# Reading a Mixed Surface: Substitutions in a Minibinder Against a DUF5678 Domain

The site posed a chemical problem of mixed character. Greasy residues, among them Ile9, Tyr10, Val13 and Ile15, lay close to charged ones such as Asp6, Glu61 and Lys64, and beside them ran a strand, Phe72 to Val75, whose backbone could pair with another strand. A binder had to cover the oily parts without stranding charges. The target was a DUF5678 domain-containing protein from bacterial candidate phyla; DUF marks a domain of unknown function.

Target sequence: MNQREDTDIYQNVNIHHIASEGRKIYDRIKEKYIAEKGKFLAIDIESSDVFLGDSNSEAVEVAKNKYPDHVFYVVRIGYSAAERLASMAL

The binder was a 68-residue minibinder with strands and two helices facing the target.

Starting design: PRIVERREGDINFVEVRDGGNALLLQIRLDRRRRRVDLVVMPLSDELSGAFLRAAQQAFEDHVRRLLQ

This is the structural model for those sequences.
């Protein structure tokens, strides 16, 4: 088992950075996706590329086809922080 | 906010939930496929800096336990 590579991948995930940058990207583009309300957008913060899916898993799978080693910020389109909605992606 | 750890097969989850048990953030660790996914629900101000730091610590602790 290559423990060092596993450790580096998982221990180097900066959740605050991903959440902060992903939110900024989503806020800039969310108006373009109004017609896709209810779908999921996986956002790669390094490239600013976005990937659409019918579920969080599908959006991430599409994103991983292009960036297999990246960690993505995933949001449900049309659901704002002001709305108190249960997660629908579990 | 509450930190919840759970497992489904080879996938480990670290979840952060509000007082109403709504999911605010989920970190999904799949060691077999070498994948980590971050799912952030765009909910209220409960995704503050202090909240995200607590989630980061819980994730790092969980990974440490999983890999040891």
């Amino acid at each position: 088992m290559n423990q060092r590579e596993d450790t580096d991948i998982y221990q180097n995930v900066n959740i605050h950075h991903i959440a902060s940058e992903g939110r900024k990207i989503y806020d800039r583009i969310k108006e373009k996706y109004i017609a896709e309300k209810g779908k999921f957008l996986a956002i790669d913060i390094e490239s600013s590329d976005v990937f659409l899916g019918d579920s969080n898993s599908e959006a991430v799978e599409v994103a991983k086809n292009k960036y297999p080693d990246h960690v993505f910020y995933v949001v449900r389109i049309g659901y704002s922080a002001a709305e108190r909605l249960a997660s629908m992606a579990l | 906010p509450r930190i919840v750890e759970r497992r489904e097969g080879d996938i480990n989850f670290v979840e952060v939930r509000d007082g109403g048990n709504a999911l605010l953030l989920q970190i999904r660790l799949d060691r077999r496929r070498r994948r980590v996914d971050l799912v952030v629900m765009p909910l209220s101000d409960e995704l503050s800096g202090a909240f995200l730091r607590a989630a980061q610590q819980a994730f790092e602790d969980h990974v440490r336990r999983l890999l040891q």

Every structure and every effect on binding described here was computed by a structure prediction model that scored the interface; nothing was measured. The starting design, the first lead, had no pose that could be trusted, so its contacts could not be read.

## 1. Isoleucine at position 52

The first candidate carried isoleucine in place of Leu52, on the binder's second helix. Predicted binding was unchanged, and the starting design remained the current lead. Neither version gave a reliable pose. Both side chains are nonpolar and equal in size, which may be why so little changed.

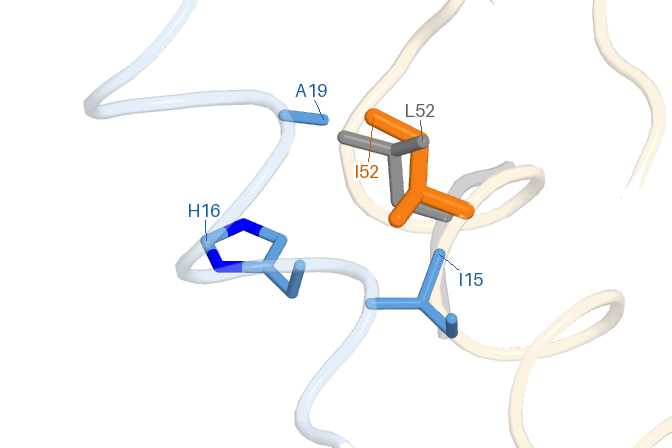
Isoleucine (orange) in place of Leu52 (gray), with target residues Ile15, His16 and Ala19 in blue. Only one of the repeated predictions is pictured each time, with dashes for its possible hydrogen bonds; the text counts only contacts that most of the models share.

## 2. Phenylalanine at 30 and tryptophan at 55

Two substitutions came together: phenylalanine in place of Asp30, on the third strand, and tryptophan in place of Ala55, on the second helix. The candidate was inferior by the score, and the current lead stood. Both changes put a large aromatic ring where a small side chain had been, and bulk may have been the difficulty. Without a dependable pose, the blame could not be divided.

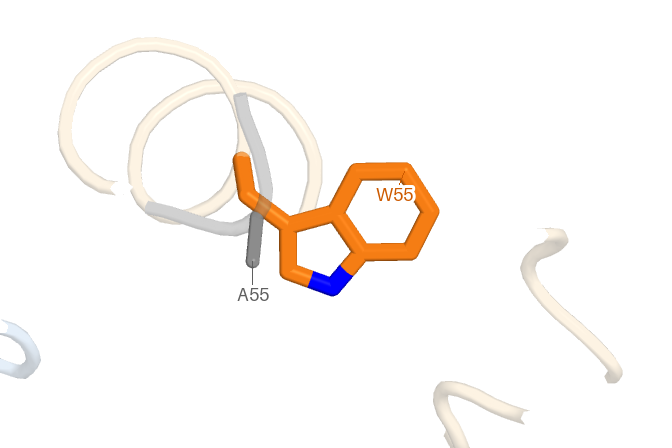
Tryptophan in place of Ala55, with no target residue close enough to be drawn.

## 3. Isoleucine at 36 and alanine at 67

This candidate paired isoleucine in place of Val36, on the fourth strand, with alanine in place of Leu67, near the end of the second helix. The predicted effect was neutral, so neither substitution was kept. One change added a little nonpolar bulk and the other removed some. No trustworthy contacts existed to show whether either mattered.

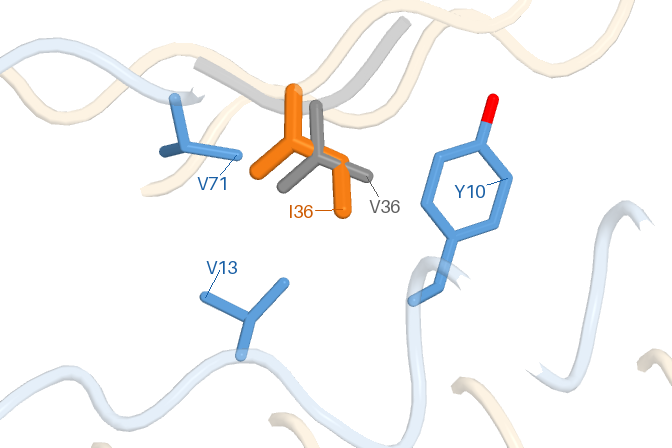
Isoleucine in place of Val36, with target residues Tyr10, Val13 and Val71.

## 4. Serine at 43 and methionine at 67

Serine in place of Leu43, on the first helix, was joined by methionine in place of Leu67. The modelled interface neither improved nor deteriorated, and the starting design was still the current lead. Serine swapped an oily side chain for a small polar one, while methionine stayed nonpolar. Again the pose was too uncertain to explain the result.

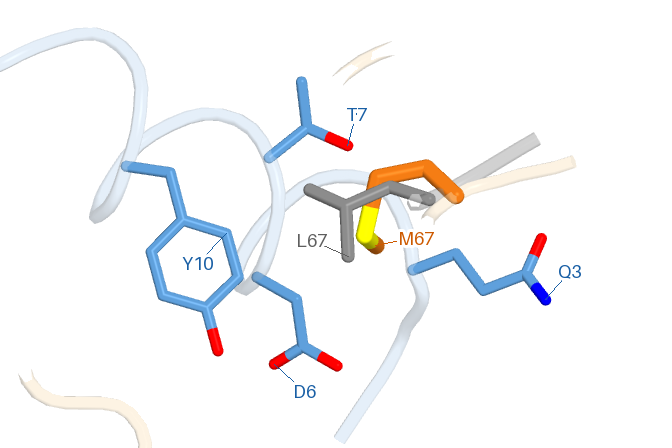
Methionine in place of Leu67, with target residues Gln3, Asp6, Thr7 and Tyr10.

## 5. Arginine at position 43

A single substitution, arginine in place of Leu43, was predicted to bind more tightly, and it became the current lead. Contacts could now be read, and Arg43 lay against the target's Ala81. The long arginine side chain may have helped by reaching that residue, though one contact with a small alanine seems a thin explanation for the gain.

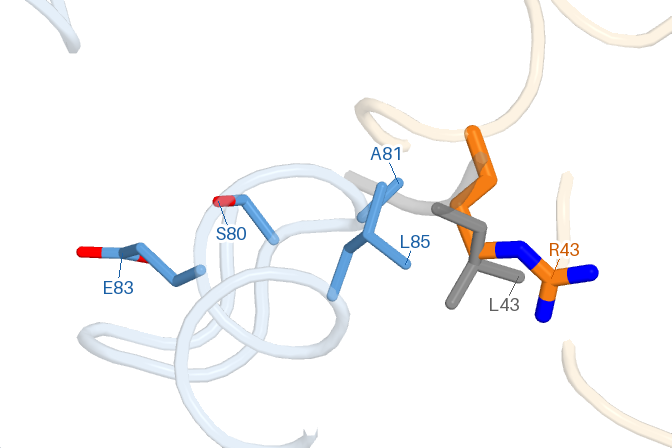
Arginine in place of Leu43, with target residues Ser80, Ala81, Glu83 and Leu85.

## 6. Serine at 35 and leucine at 59

Built on the Arg43 lead, this candidate had serine in place of Arg35, on the fourth strand, and leucine in place of Phe59, on the second helix. Predicted binding was unchanged, and the lead was retained. Arg35 had formed a salt bridge with the target's Glu61; Ser35 made only a faint contact with Lys64. Phe59 had held no lasting contact, whereas Leu59 touched Val13 and Ile15. Pro42 also lost its contact with Val75. The lost charge pair and the new oily contacts may have offset each other.

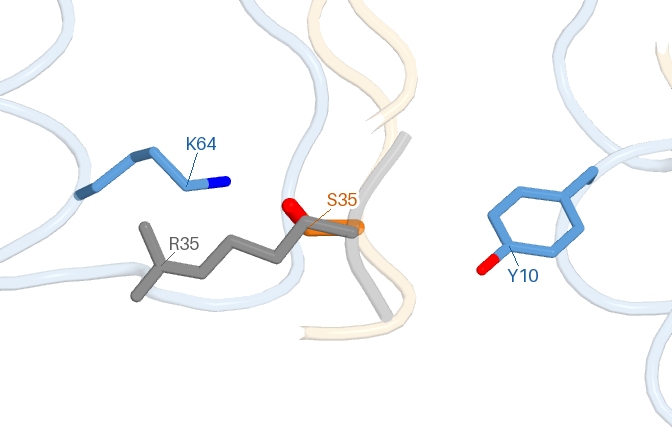
Serine in place of Arg35, the old binder laid onto the new pose, with target residues Tyr10 and Lys64.

## 7. Isoleucine at position 36

Isoleucine in place of Val36 was tried alone on the Arg43 lead. By the score it was level with the lead, which stayed in place. Val36 had only grazed the target's Lys64, while Ile36 rested on Tyr10 and Val13. Those are plausible partners for a nonpolar side chain, yet the added contact brought no predicted gain, and the contacts do not say why.

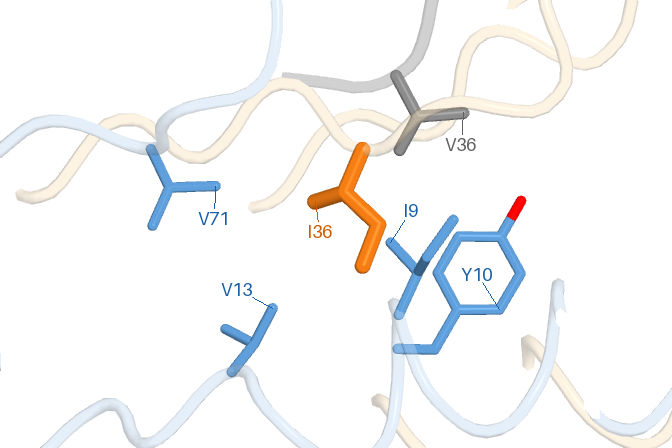
Isoleucine in place of Val36, with target residues Ile9, Tyr10, Val13 and Val71.

## 8. Serine at position 35

Here serine in place of Arg35 stood alone. The predicted effect was again nil, and Arg35 stayed in the lead. Its salt bridge with Glu61 gave way to a hydrogen bond between Ser35 and Lys64. Elsewhere, the binder's Arg34 came to rest on Asp6 and Leu38 gained a backbone pairing with Phe72, but Leu38 lost Val71 and Pro42 lost Val75. One polar interaction had replaced another, which may account for the balance.

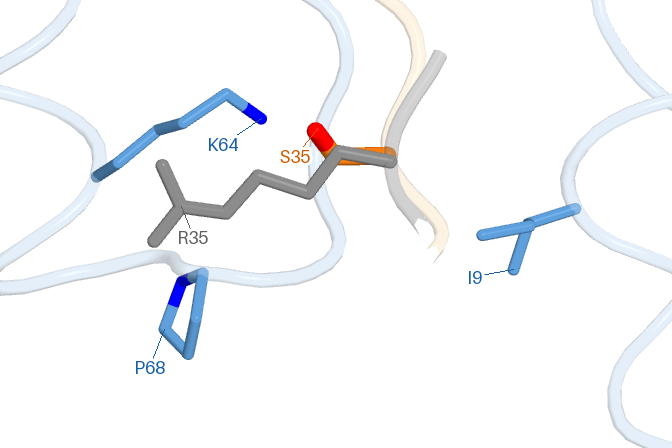
Serine in place of Arg35, the old binder laid onto the new pose, with target residues Ile9, Lys64 and Pro68.

## 9. Asparagine at 33 and tyrosine at 37

Asparagine in place of Arg33, in a loop, came with tyrosine in place of Asp37, on the fourth strand. The score did not separate this candidate from the current lead, which was kept. Arg33 had only skimmed Glu61, and Asn33 held nothing. Asp37 had touched Val60 and Lys64, with a salt bridge to Lys64 but an unfavorable closeness to Glu61, which carries the same charge. Tyr37 kept both contacts and hydrogen-bonded to Lys64. Losing the salt bridge while escaping the repulsion may have roughly cancelled.

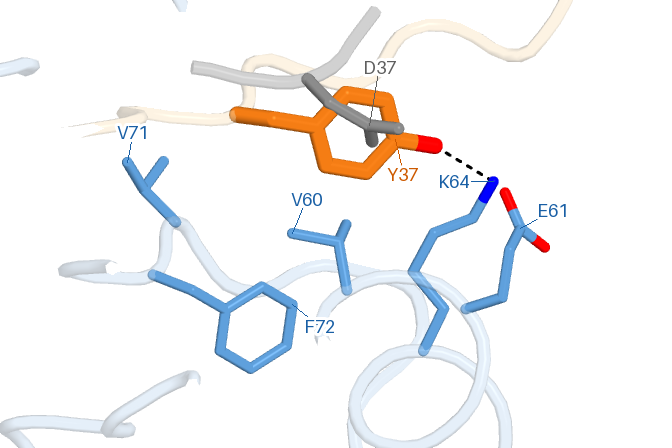
Tyrosine in place of Asp37, with target residues Val60, Glu61, Lys64, Val71 and Phe72.

## 10. Glutamine at position 28

Glutamine in place of Arg28, on the third strand, left predicted binding unchanged, and it was not carried forward. Arg28 had formed a salt bridge with the target's Glu61; the uncharged Gln28 held no lasting contact. The loss went unpunished, perhaps because a charge pair exposed to water often contributes little.

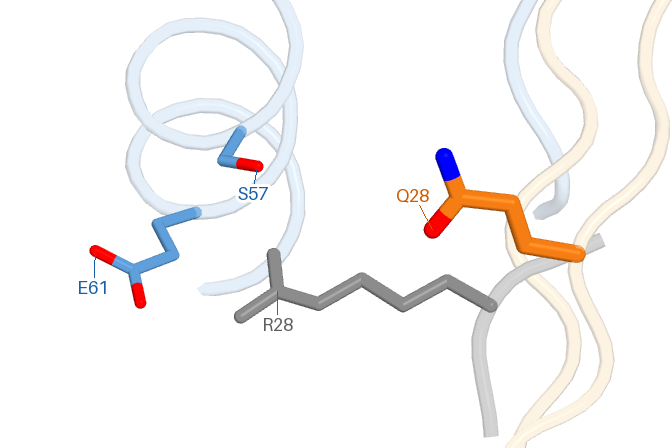
Glutamine in place of Arg28, with target residues Ser57 and Glu61.

## 11. Histidine at 12 and leucine at 43

Histidine in place of Asn12, on the second strand, accompanied a return to leucine in place of Arg43. The modelled interface was no better and no worse, and the Arg43 lead was retained. Position 12 touched nothing in either version. Arg43 had rested on Ala81, whereas Leu43 met the ring of Tyr73. The whole pose shifted: Met41 gained the target's Phe40, while Leu38 lost Val71 and Pro42 lost Val75. Arginine's earlier advantage therefore looked less secure, though His12 clouded the comparison.

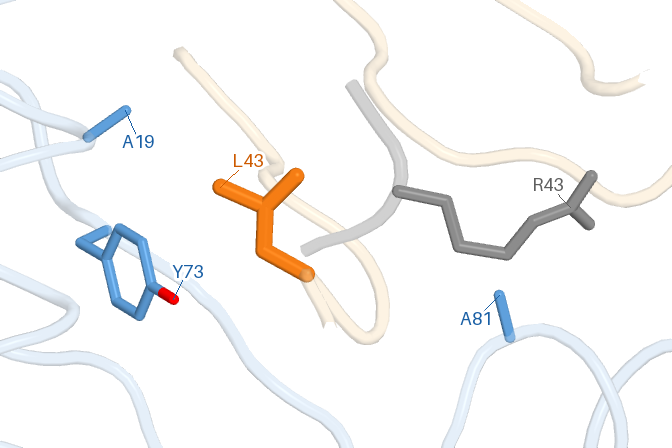
Leucine in place of Arg43, with target residues Ala19, Tyr73 and Ala81.

## 12. Methionine at position 33

Methionine in place of Arg33 had no appreciable predicted effect, and the current lead survived once more. Arg33 had made only a slight contact with Glu61, and Met33 made none that lasted. With so little interaction to lose, a neutral result was unsurprising.

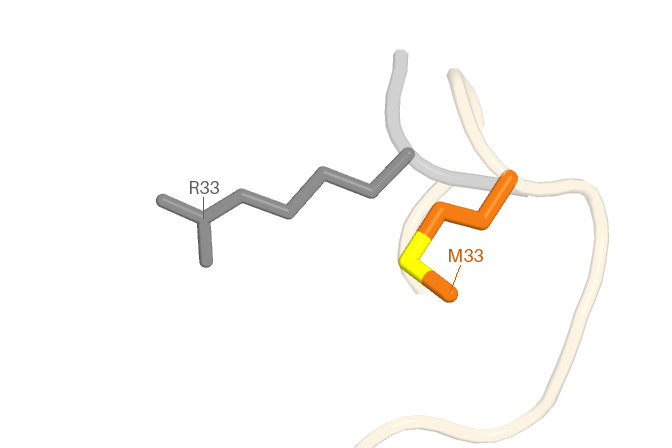
Methionine in place of Arg33, the old binder laid onto the new pose, with no target residue close enough to be drawn.

## 13. Isoleucine at 29 and glutamate at 50

Isoleucine in place of Leu29, on the third strand, was combined with glutamate in place of Ala50, on the second helix. The pair was superior by the score, and both joined Arg43 in the new lead. Leu29 had lacked a lasting contact; Ile29 rested on the ring of Tyr10. Position 50 touched nothing before or after. Arg34 also gained Asp6 and Val36 gained Val71, while Pro42 lost Val75. The nonpolar contact with Tyr10 may have helped, but Glu50 was never tested apart, so credit remained shared.

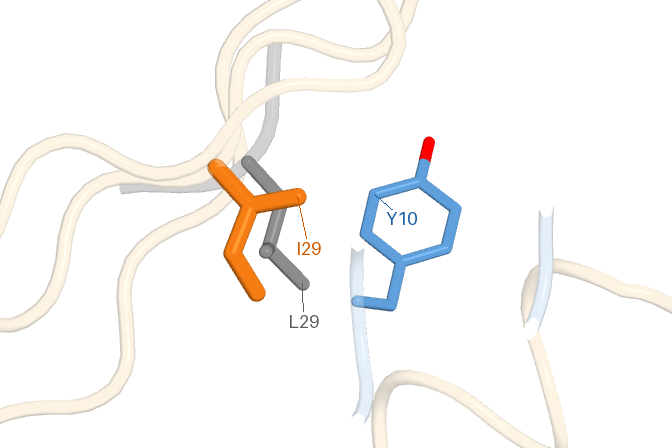
Isoleucine in place of Leu29, the old binder laid onto the new pose, with target residue Tyr10.

## 14. Isoleucine at position 36, on the new lead

Isoleucine in place of Val36 returned on the updated background, and this time it was predicted to bind more weakly. Val36 was kept. It had touched Tyr10, Val13 and Val71, while Ile36 held only Tyr10. Arg35 also ended up near Lys64, a residue of like charge. Fewer nonpolar contacts and some repulsion may together explain the drop.

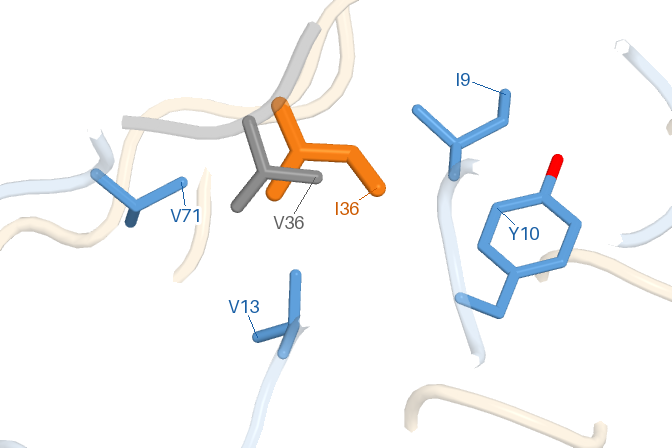
Isoleucine in place of Val36, with target residues Ile9, Tyr10, Val13 and Val71.

## 15. Leucine at position 59

Leucine in place of Phe59 was next, by itself. Predicted binding was unchanged, and Phe59 stayed. The aromatic ring had touched Tyr10, Val13 and Ile15; leucine kept the last two. Arg34 lost its salt bridge with Asp6, and Asp37 lost Val60. In return, Leu38 reached Val60, and Val39 touched Ile18 and paired its backbone with Phe72. These gains may have made up for the losses.

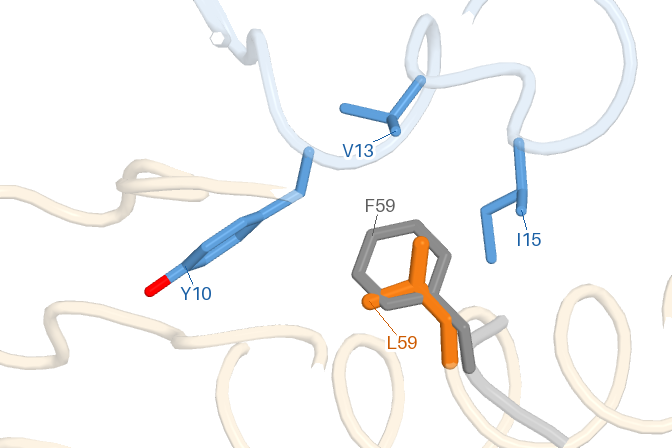
Leucine in place of Phe59, with target residues Tyr10, Val13 and Ile15.

## 16. Serine at 35 and valine at 37

Two neighbors on the fourth strand changed together: serine in place of Arg35 and valine in place of Asp37. The modelled interface improved, and both substitutions entered the current lead. Arg35 had formed a salt bridge with Asp69 and a hydrogen bond to the backbone of Pro68; Ser35 merely rested on Lys64. Asp37 had touched Val60 and bridged to Lys64, whereas Val37 lay against Val60 and Val74. Binder backbone hydrogen bonds to Lys64 appeared at Arg33 and Arg34, although contacts at Val36, Pro42 and Glu46 were lost. Valine's nonpolar match to two target valines may have contributed, but the pair was not separated.

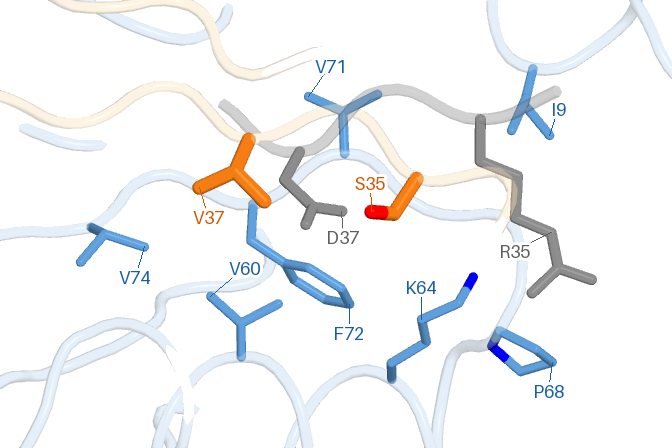
Serine in place of Arg35 and valine in place of Asp37, with target residues Ile9, Val60, Lys64, Pro68, Val71, Phe72 and Val74.

## 17. Leucine at position 55

Leucine in place of Ala55, on the second helix, was predicted to bind far more tightly, and it became the current lead. Ala55 had held no lasting contact, but Leu55 rested on the target's Ile15. Phe59 gained the same isoleucine and Val36 gained Ile9, at the cost of Arg34's hydrogen bond to the backbone of Glu5. A larger nonpolar side chain beside Ile15 probably helped, and here the whole predicted gain followed from one substitution.

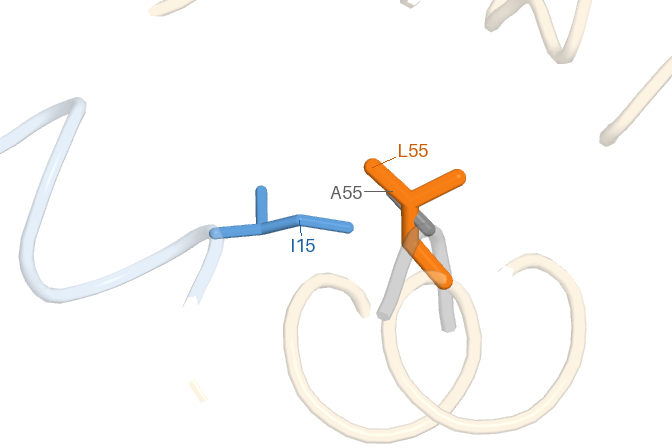
Leucine in place of Ala55, with target residue Ile15.

## 18. Leucine at position 59, beside Leu55

Leucine in place of Phe59 was then tried in the presence of Leu55. Predicted binding was greatly reduced, and Phe59 was kept. The ring had covered Val13 and Ile15; Leu59 held neither. The pose shifted, and Ile27 lost Ile15 while Ile29 and Arg31 both lost Tyr10. New contacts from Leu25, Val37 and Val39 did not compensate. The smaller side chain may no longer have filled the space that the ring had occupied.

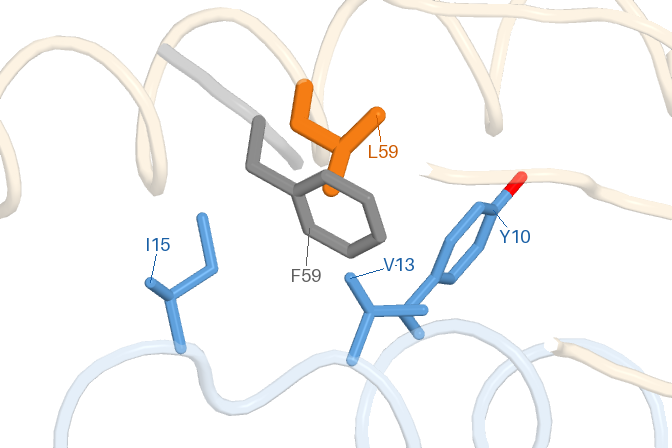
Leucine in place of Phe59, with target residues Tyr10, Val13 and Ile15.

## 19. Leucine at position 29

Leucine in place of Ile29 restored the original residue on the Leu55 background. The predicted effect was strongly negative, and Ile29 remained. Both side chains touched Tyr10. Val36 gained Val13, while Arg34 lost its hydrogen bond to the backbone of Asp6. These small differences do not account for so large a drop; the two residues differ in shape, but the contacts cannot show that this was the cause.

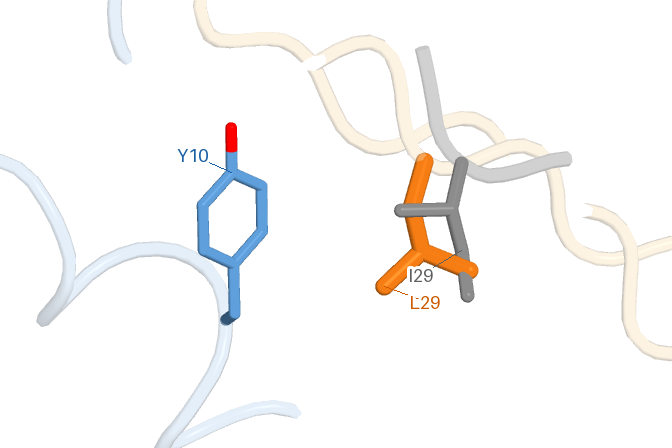
Leucine in place of Ile29, with target residue Tyr10.

## The best design and what this target wants

The overall best was the lead established with Leu55. It combined Ile29, Ser35, Val37, Arg43, Glu50 and Leu55, and was predicted to bind far more tightly than the start, through an interface modelled with confidence.

Best design: PRIVERREGDINFVEVRDGGNALLLQIRIDRRRRSVVLVVMPRSDELSGEFLRALQQAFEDHVRRLLQ

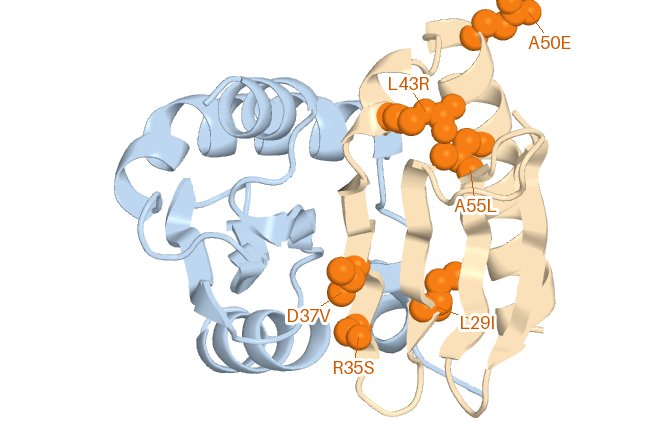
The whole final complex, with the target pale blue, the binder pale orange and the side chains that differ from the start as orange spheres.

The predictions favored an oily face on the second helix. Leu55 and Phe59 covered Ile15, with Phe59 also on Val13. Position 55 called for a mid-sized nonpolar side chain: alanine was far inferior by the score, and tryptophan fared badly in its only appearance, alongside Phe30 and on the starting design. Phenylalanine at 59 mattered greatly once Leu55 was present, though leucine had been tolerated there earlier.

On the strands, Ile29 was strongly preferred over leucine in the final background. Valine suited position 36, where isoleucine never helped and once hurt. Val36, Leu38 and Val40 also paired their backbones with the target strand at Phe72 and Val74. Ser35 and Val37 were favored as a pair; serine alone had been neutral on an earlier lead.

Charge was less decisive. Salt bridges to Glu61 from Arg28 or Arg35 could be lost without a predicted penalty. The remaining bridges, Arg34 with Asp69 and Asp45 with Arg23, were never tested by substitution. Arg43 helped at first, but its advantage over leucine was not confirmed later.

The predictions therefore favor fitting nonpolar side chains to Tyr10, Val13, Ile15, Val60 and Val74 while keeping the strand pairing. They advise against trimming Phe59, against leucine at 29, and against assuming that more contacts or more salt bridges will mean tighter predicted binding.